A protein surface lined with serine, threonine and asparagine poses an awkward chemical problem. These small polar side chains are already well served by water, and a binder has to compensate for the water it displaces. Here such a surface, mostly loops with a short stretch of helix, belongs to the PpiC domain of foldase protein PrsA 1 from Lactiplantibacillus plantarum, and the binder is an antibody Fv. Nothing has been assayed: all structures and binding effects are model predictions.

Target: EPKVTVQHILVAKSATADKVLDALKKDSSQANFTKLAKKYSTDTTTKNDGGKLSAFDNTNTSYSSKFLTAAFKLKNGEYTTSAVKTSNGYEIIRMIK

Starting Fv: VH: EVQLQQSGPELVKPGASVKMSCKASGYTSNVLFAHWVKQKPGQGLEWIGFIIIDTGTTKYNEKFKGKATLTSDKSSSTAYMELSSLTSKDSAVYYCARVSDEVNAIAYWGQGTTLTVSS VL: DVLMTQTPLSLPVSLGDQASISCRSSQSLLDQFGNNRLEWYLQKPGQSPKLLIYKGSNRLSGVPDRFSGSGSGTDFTLKISRVEAEDLGVYYCFQSLHSPLTFGGGTKLEIK

In silico complex, binder last:
């Protein structure tokens, strides 16, 4: 199965996700996403590495179907323009490759 | 609420194949992982595999590769399982089950399809 | 394959007793988010399994609060603080982190 590499920002509240999305509207670069991950993400395992996740395919059951669906629709450099609600909170996802 | 309806019981001869179905109703857009589970009479639960309804992507327990084939129809939110080259060891109840995105865990189960392979 | 070992296989109780069921996995069930990918199901006679506890310790909405899950990594416990007749049946733990996904062998909760 094809694998993707993404970066993500996980936050607890939709209002925080809105702040991140507002910032990404102004600058959607990988560098800015990396900066926003350090500032806002509650995922301590990735926040200091720009939110980068290990490569995964769309059968990885650690991720909800909503997360996988959103991630696999993205083209390189695209990000989810609305927050993805999962059991872990609100996700903003950006495609790296 | 999501409900899963499985096709009815099957009585078949050894060597045959059977295809059973599992249709989801209700708000189905967040229950795309469809799992299949085997339970022999009076015994435990054994995972067969899953299919992603929208893409048809499958993952199998290696034990069931060649025995089970999973397919789906995304327009009707229906998962199918075909079991081939049936023997008495395949006699069991087969459950379909769906992951709830709210909890990221299997939360919705069909009523089961009983398969009896007569010798 | 990840082996899921449940003890005891049979747990006779009187109504009102506390019940405790152990599930051990041969590999850690912690995912990268710190969630334990471990569920508990109850299968009553003639019925499909029903989800009770997800991610090791989270009670599904509608499940009575006498059910609690605890543990992390490889060792998990399901407790029922006061067993009622509707709680009788077979309890299964299930791991959803490592392929193939695997169930424990089951624990039958039954009246003494």
């Amino acid at each position: 199965e094809p694998k993707v590499t993404v970066q993500h920002i996980l936050v607890a509240k939709s209002a925080t996700a809105d702040k991140v999305l507002d910032a990404l509207k102004k600058d959607s670069s990988q560098a800015n996403f990396t900066k926003l991950a350090k500032k806002y993400s509650t995922d301590t395992t990735t926040k200091n590495d720009g939110g980068k996740l290990s490569a995964f395919d769309n059968t990885n059951t650690s991720y909800s179907s909503k997360f996988l669906t959103a991630a696999f629709k993205l083209k390189n450099g695209e990000y989810t323009t609305s927050a993805v609600k999962t059991s872990n909170g609100y996700e903003i996802i950006r495609m790296i490759k | 609420e999501v409900q899963l309806q499985q096709s009815g019981p099957e009585l078949v001869k050894p060597g045959a194949s059977v295809k059973m179905s599992c249709k989801a109703s209700g708000y189905t857009s967040n229950v795309l992982f469809a799992h299949w589970v085997k339970q022999k009479p009076g015994q435990g639960l054994e995972w067969i595999g899953f299919i992603i309804i929208d893409t048809g992507t499958t993952k199998y327990n290696e034990k069931f590769k060649g025995k089970a084939t999973l397919t789906s129809d995304k327009s009707s939110s229906t998962a199918y399982m075909e079991l081939s080259s049936l023997t008495s060891k395949d006699s069991a109840v087969y459950y379909c089950a769906r992951v709830s995105d709210e909890v990221n865990a299997i939360a919705y189960w069909g009523q089961g399809t009983t398969l009896t392979v007569s010798s | 394959d990840v082996l899921m070992t449940q003890t005891p296989l049979s747990l006779p109780v009187s109504l009102g007793d506390q019940a405790s069921i152990s599930c051990r996995s041969s590999q850690s069930l912690l995912d990268q988010f710190g969630n334990n990918r471990l569920e508990w199901y109850l299968q009553k006679p003639g019925q499909s399994p029903k989800l009770l506890i997800y991610k090791g310790s989270n009670r599904l909405s509608g499940v009575p609060d006498r059910f609690s899950g605890s543990g992390s990594g490889t060792d998990f416990t399901l407790k029922i603080s006061r067993v009622e007749a509707e709680d009788l049946g077979v309890y299964y733990c299930f791991q959803s982190l490592h392929s193939p996904l695997t169930f424990g062998g089951g624990t039958k909760l039954e009246i003494k």

Numbering runs sequentially along each chain. Binder residues are marked VH or VL, and unmarked residues are the target's. Each round makes one edit to the baseline, the best design so far.

## Round 1: VL Arg37

VL p.Arg37Pro replaces a CDR-L1 arginine that hydrogen-bonds to the backbone of Thr61. If this edit is built in, the target is predicted to find the Fv a roughly unchanged partner, so the baseline stays. Proline makes no steady target contact, which suggests the arginine's bond is dispensable here.

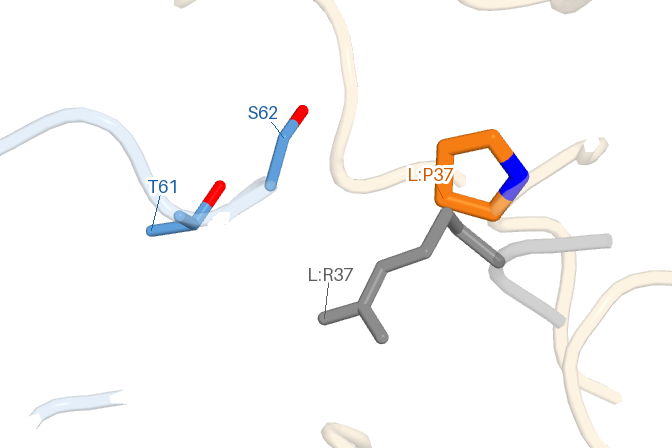
VL p.Arg37Pro near Thr61 and Ser62, with the old side chain in gray, the new one in orange and target residues in blue. These views use one predicted model apiece and draw its polar contacts as dashes; the text follows the consensus of the predictions, so the two can differ.

## Round 2: VH Leu32

VH p.Leu32Ile alters a CDR-H1 leucine resting against Ser65. The edited binder about matches the baseline in predicted binding and is not kept. Isoleucine also rests on Ser65, so either branching pattern seems to serve.

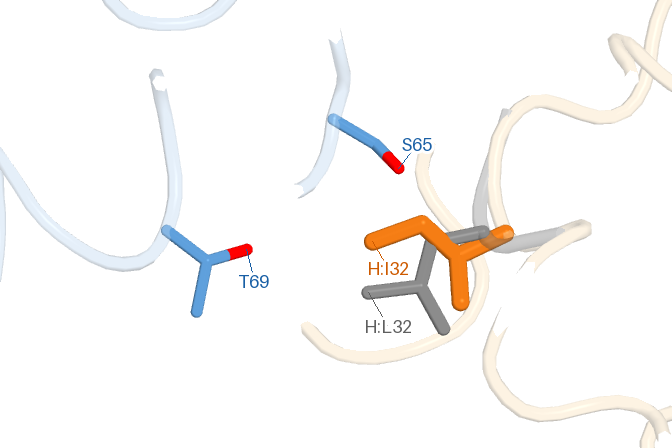
VH p.Leu32Ile near Ser65 and Thr69.

## Round 3: VL Gln32

VL p.Gln32Glu puts a charge on a CDR-L1 residue that hydrogen-bonds to Tyr63. Once it is made, the binder is expected to grip more tightly, and this becomes the baseline.

The glutamate leaves Tyr63, lies against Leu53 and Ser54, and hydrogen-bonds to the side chain and backbone of Ser54. Its own backbone bonds to Thr45. A carboxylate is a strong acceptor, which probably suits the hydroxyl and backbone NH of Ser54.

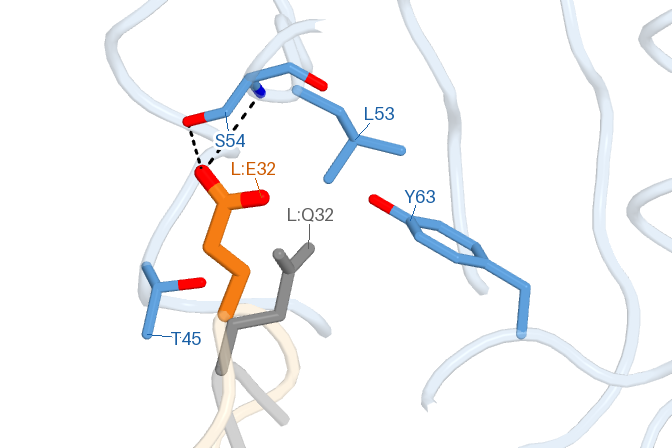
VL p.Gln32Glu with Thr45, Leu53, Ser54 and Tyr63.

## Round 4: VH Phe33

VH p.Phe33Asp swaps a CDR-H1 ring that sits on Ser65 and Leu68 for a small acid. With it, the modelled binder holds the target far less firmly, and the edit is dropped. No reliable bound arrangement emerges, so new contacts cannot be described. Plausibly, a charge is a poor substitute for nonpolar cover over Leu68.

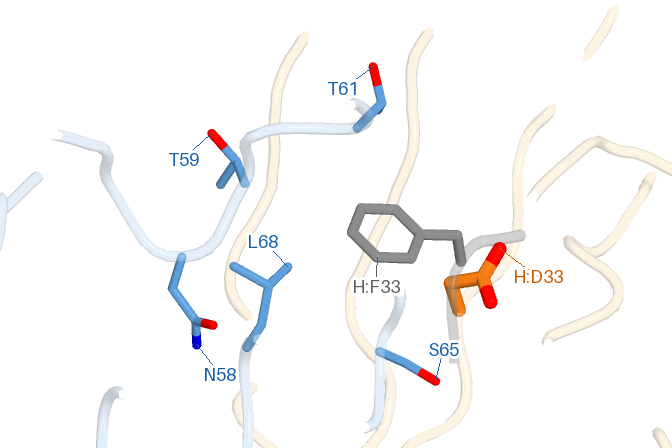
VH p.Phe33Asp with Asn58, Thr59, Thr61, Ser65 and Leu68.

## Round 5: VL Glu32

VL p.Glu32Lys reverses the charge of the residue touching Thr45, Leu53 and Ser54. The target is predicted to find this version a looser partner, so glutamate stays. Lysine gives up those contacts and bonds to Tyr63, as glutamine did. Its amine cannot accept hydrogen bonds, supporting the idea that Ser54 favors a strong acceptor.

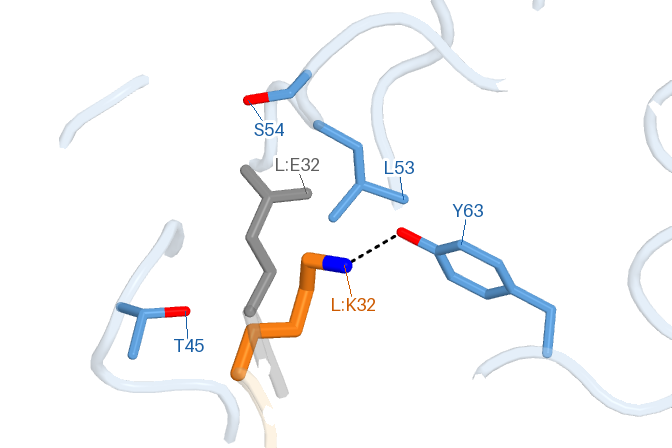
VL p.Glu32Lys with Thr45, Leu53, Ser54 and Tyr63.

## Round 6: VL Phe33

VL p.Phe33Leu trims a CDR-L1 side chain that contacts His8 and Tyr63. The resulting binder is computed to outbind the baseline and takes its place. Leucine keeps only the Tyr63 contact, while nearby VL Asp31 gains a hydrogen bond to Ser62. A smaller hydrophobic group may let the loop settle better while still covering the tyrosine.

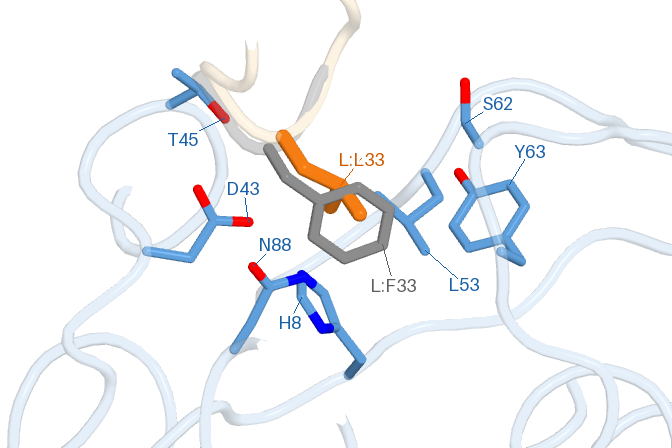
VL p.Phe33Leu with His8, Asp43, Ser62, Tyr63 and their neighbors.

## Round 7: VH Asp101

VH p.Asp101Glu lengthens a CDR-H3 acid that touches Ser64 and hydrogen-bonds to the Ser65 side chain and the backbone of Ser65 and Lys66. The predicted grip is about as tight as before, so aspartate stays.

Glutamate preserves those bonds and adds one to Ser64, though VH Leu32 loses Ser65 and VL Glu32 loses Thr45. Either acid can apparently satisfy the backbone NH groups at this end of the helix.

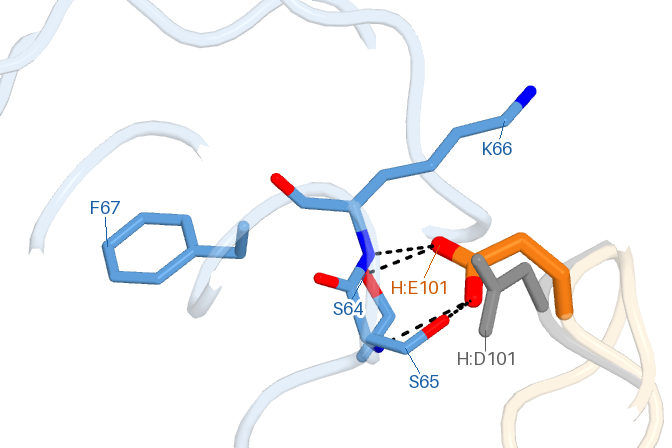
VH p.Asp101Glu with Ser64, Ser65, Lys66 and Phe67.

## Round 8: VL Leu33

VL p.Leu33Ser makes the residue covering Tyr63 small and polar. With it, the binder is expected to hold on far less firmly, and leucine stays. Serine only grazes Asp43 and Thr45, and the bond from VL Asp31 to Ser62 disappears. Shrinking this position seems to help only while enough hydrophobic bulk remains to reach Tyr63.

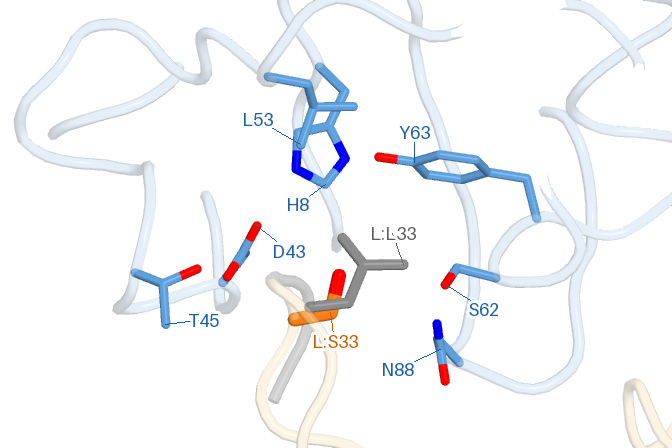
VL p.Leu33Ser with Asp43, Thr45, Ser62, Tyr63 and their neighbors.

## Round 9: VL Arg37

VL p.Arg37Phe replaces the arginine that bonds to the Thr61 backbone and now also leans on Ser62. The target is predicted to find this Fv a looser partner, and the baseline stands.

The ring touches Ser62, but VL Asp31 loses its hold on that residue and VH Asn104 loses its bond to Thr61. Since proline was tolerated on the earlier baseline, the likelier cause is a bulky ring disturbing its neighbors, more than the missing arginine.

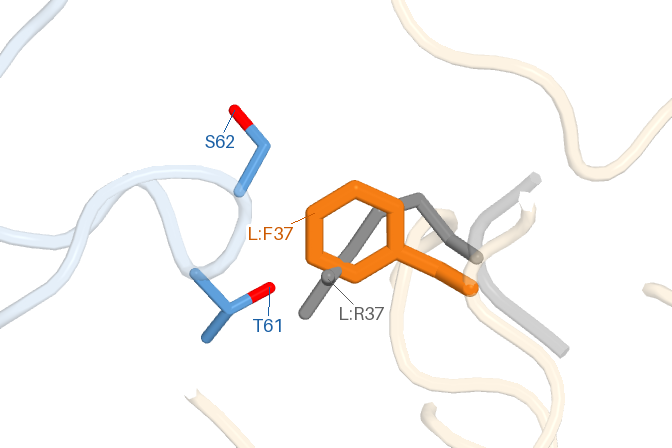
VL p.Arg37Phe with Thr61 and Ser62.

## Round 10: VH Phe50

VH p.Phe50Tyr adds a hydroxyl to a CDR-H2 ring lying over Thr59 and Thr61. This binder falls far short of the baseline in predicted binding and is set aside.

Tyrosine keeps the packing and bonds to the Thr59 backbone. However, VH Lys59 loses its bond to Thr59, and VL Asp31 and VL Arg37 lose contacts with Ser62. The new hydrogen bond may come at the price of unsettling the surrounding network.

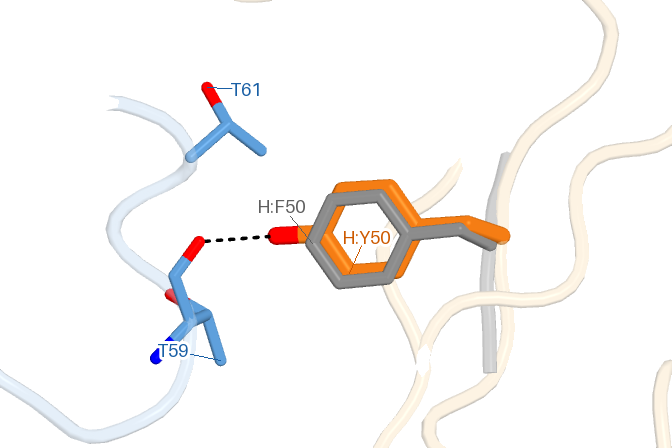
VH p.Phe50Tyr with Thr59 and Thr61.

## Round 11: VH Asp101

VH p.Asp101Phe puts a ring in place of the acid bonded to Ser65 and Lys66. Once it is made, the modelled grip is far looser, so aspartate stays again. Phenylalanine lies against Lys66, Lys85 and Thr86 but makes no hydrogen bonds. That packing apparently cannot replace a carboxylate at the helix backbone.

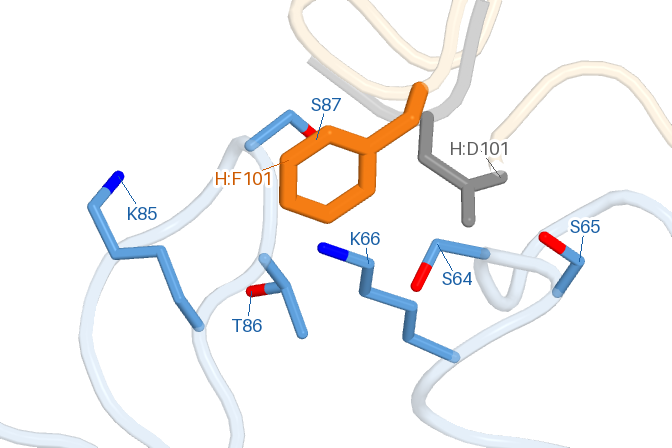
VH p.Asp101Phe with Ser65, Lys66, Lys85, Thr86 and their neighbors.

## Round 12: VL Asn35

VL p.Asn35Leu removes a CDR-L1 amide that hydrogen-bonds to Asn88. With this edit, the binder is predicted to hold less firmly, and asparagine is retained. Leucine hardly reaches Asn88, and the loop also loses contacts with Ser62 and Tyr63. The amide pairing may help position CDR-L1 as a whole.

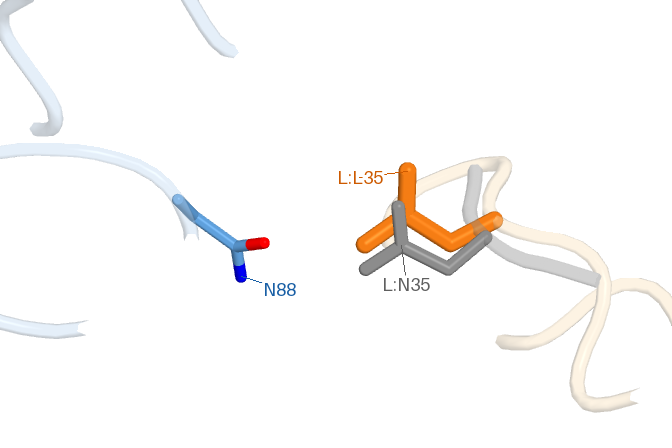
VL p.Asn35Leu beside Asn88.

## Round 13: VL Ser96

VL p.Ser96Glu changes a CDR-L3 residue whose backbone bonds to Thr61. The target is expected to find the Fv much the same partner, and the baseline holds. Glutamate makes the same backbone bond and adds nothing, which probably explains why the swap matters so little.

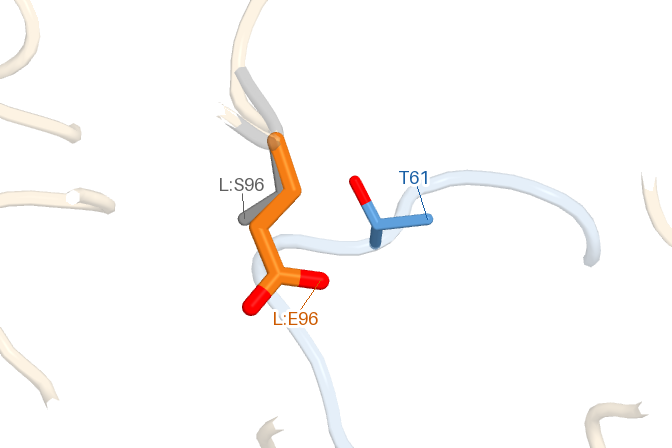
VL p.Ser96Glu beside Thr61.

## Round 14: VH Asn30

VH p.Asn30Tyr enlarges a CDR-H1 residue that only brushes Lys66. The edited binder is predicted to outbind the baseline and replaces it.

Tyrosine lies against Ser65 and Lys66. VH Phe33 trades Ser65 for Thr59, which VH Ile52 now touches too, while VH Asp101 loses Ser64 and the Ser65 hydroxyl but keeps its backbone bonds. The gain likely comes from the ring covering little-used helix surface, perhaps helped by the repacking.

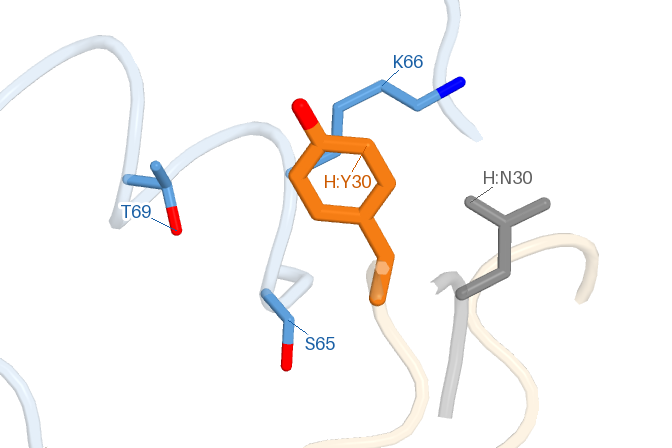
VH p.Asn30Tyr with Ser65, Lys66 and Thr69.

## Round 15: VL Leu101

VL p.Leu101Phe enlarges a CDR-L3 residue with no steady target contact. The computed grip stays about as tight, so the edit is not kept. The new ring reaches Thr61, as does VH Phe33, but the contacts do not explain why this brings no gain.

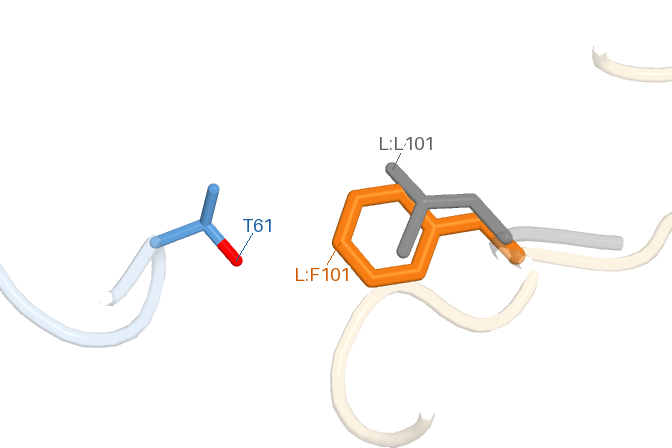
VL p.Leu101Phe beside Thr61.

## The resulting design

The best design carries VL p.Gln32Glu, VL p.Phe33Leu and VH p.Asn30Tyr. It is predicted to bind far better than the starting Fv, and its interface is modelled with confidence.

Final Fv: VH: EVQLQQSGPELVKPGASVKMSCKASGYTSYVLFAHWVKQKPGQGLEWIGFIIIDTGTTKYNEKFKGKATLTSDKSSSTAYMELSSLTSKDSAVYYCARVSDEVNAIAYWGQGTTLTVSS VL: DVLMTQTPLSLPVSLGDQASISCRSSQSLLDELGNNRLEWYLQKPGQSPKLLIYKGSNRLSGVPDRFSGSGSGTDFTLKISRVEAEDLGVYYCFQSLHSPLTFGGGTKLEIK

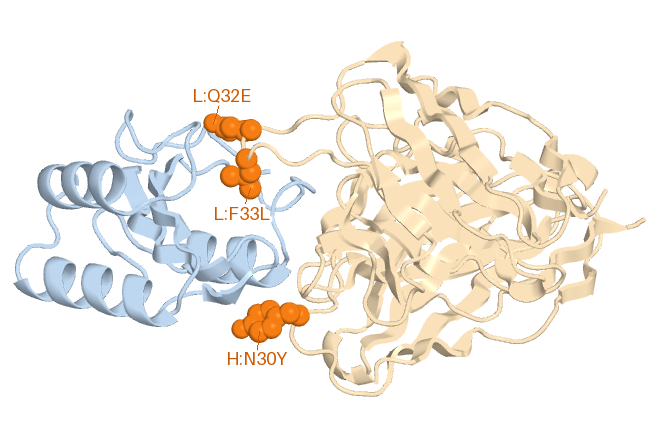
The final complex, with the target in pale blue, the binder in pale orange and the side chains that differ from the start as orange spheres.

## What this target wants

The predictions favor well-placed hydrogen-bond acceptors: glutamate at VL 32 for Ser54, either acid at VH 101 for the backbone of Ser65 and Lys66, and asparagine at VL 35 for Asn88. They also favor packing groups of the proper size: leucine at VL 33 on Tyr63, tyrosine at VH 30 on the helix, and phenylalanine at VH 33 and VH 50 over Leu68, Thr59 and Thr61. VH 32, VL 96 and VL 101 tolerate the swaps tried.

They disfavor lysine at VL 32, hydrophobic replacements at VH 101 or VL 35, serine at VL 33, aspartate at VH 33, phenylalanine at VL 37 and an added hydroxyl at VH 50. Several of these also cost the binder contacts with Ser62, so a new contact is best judged together with what its neighbors lose.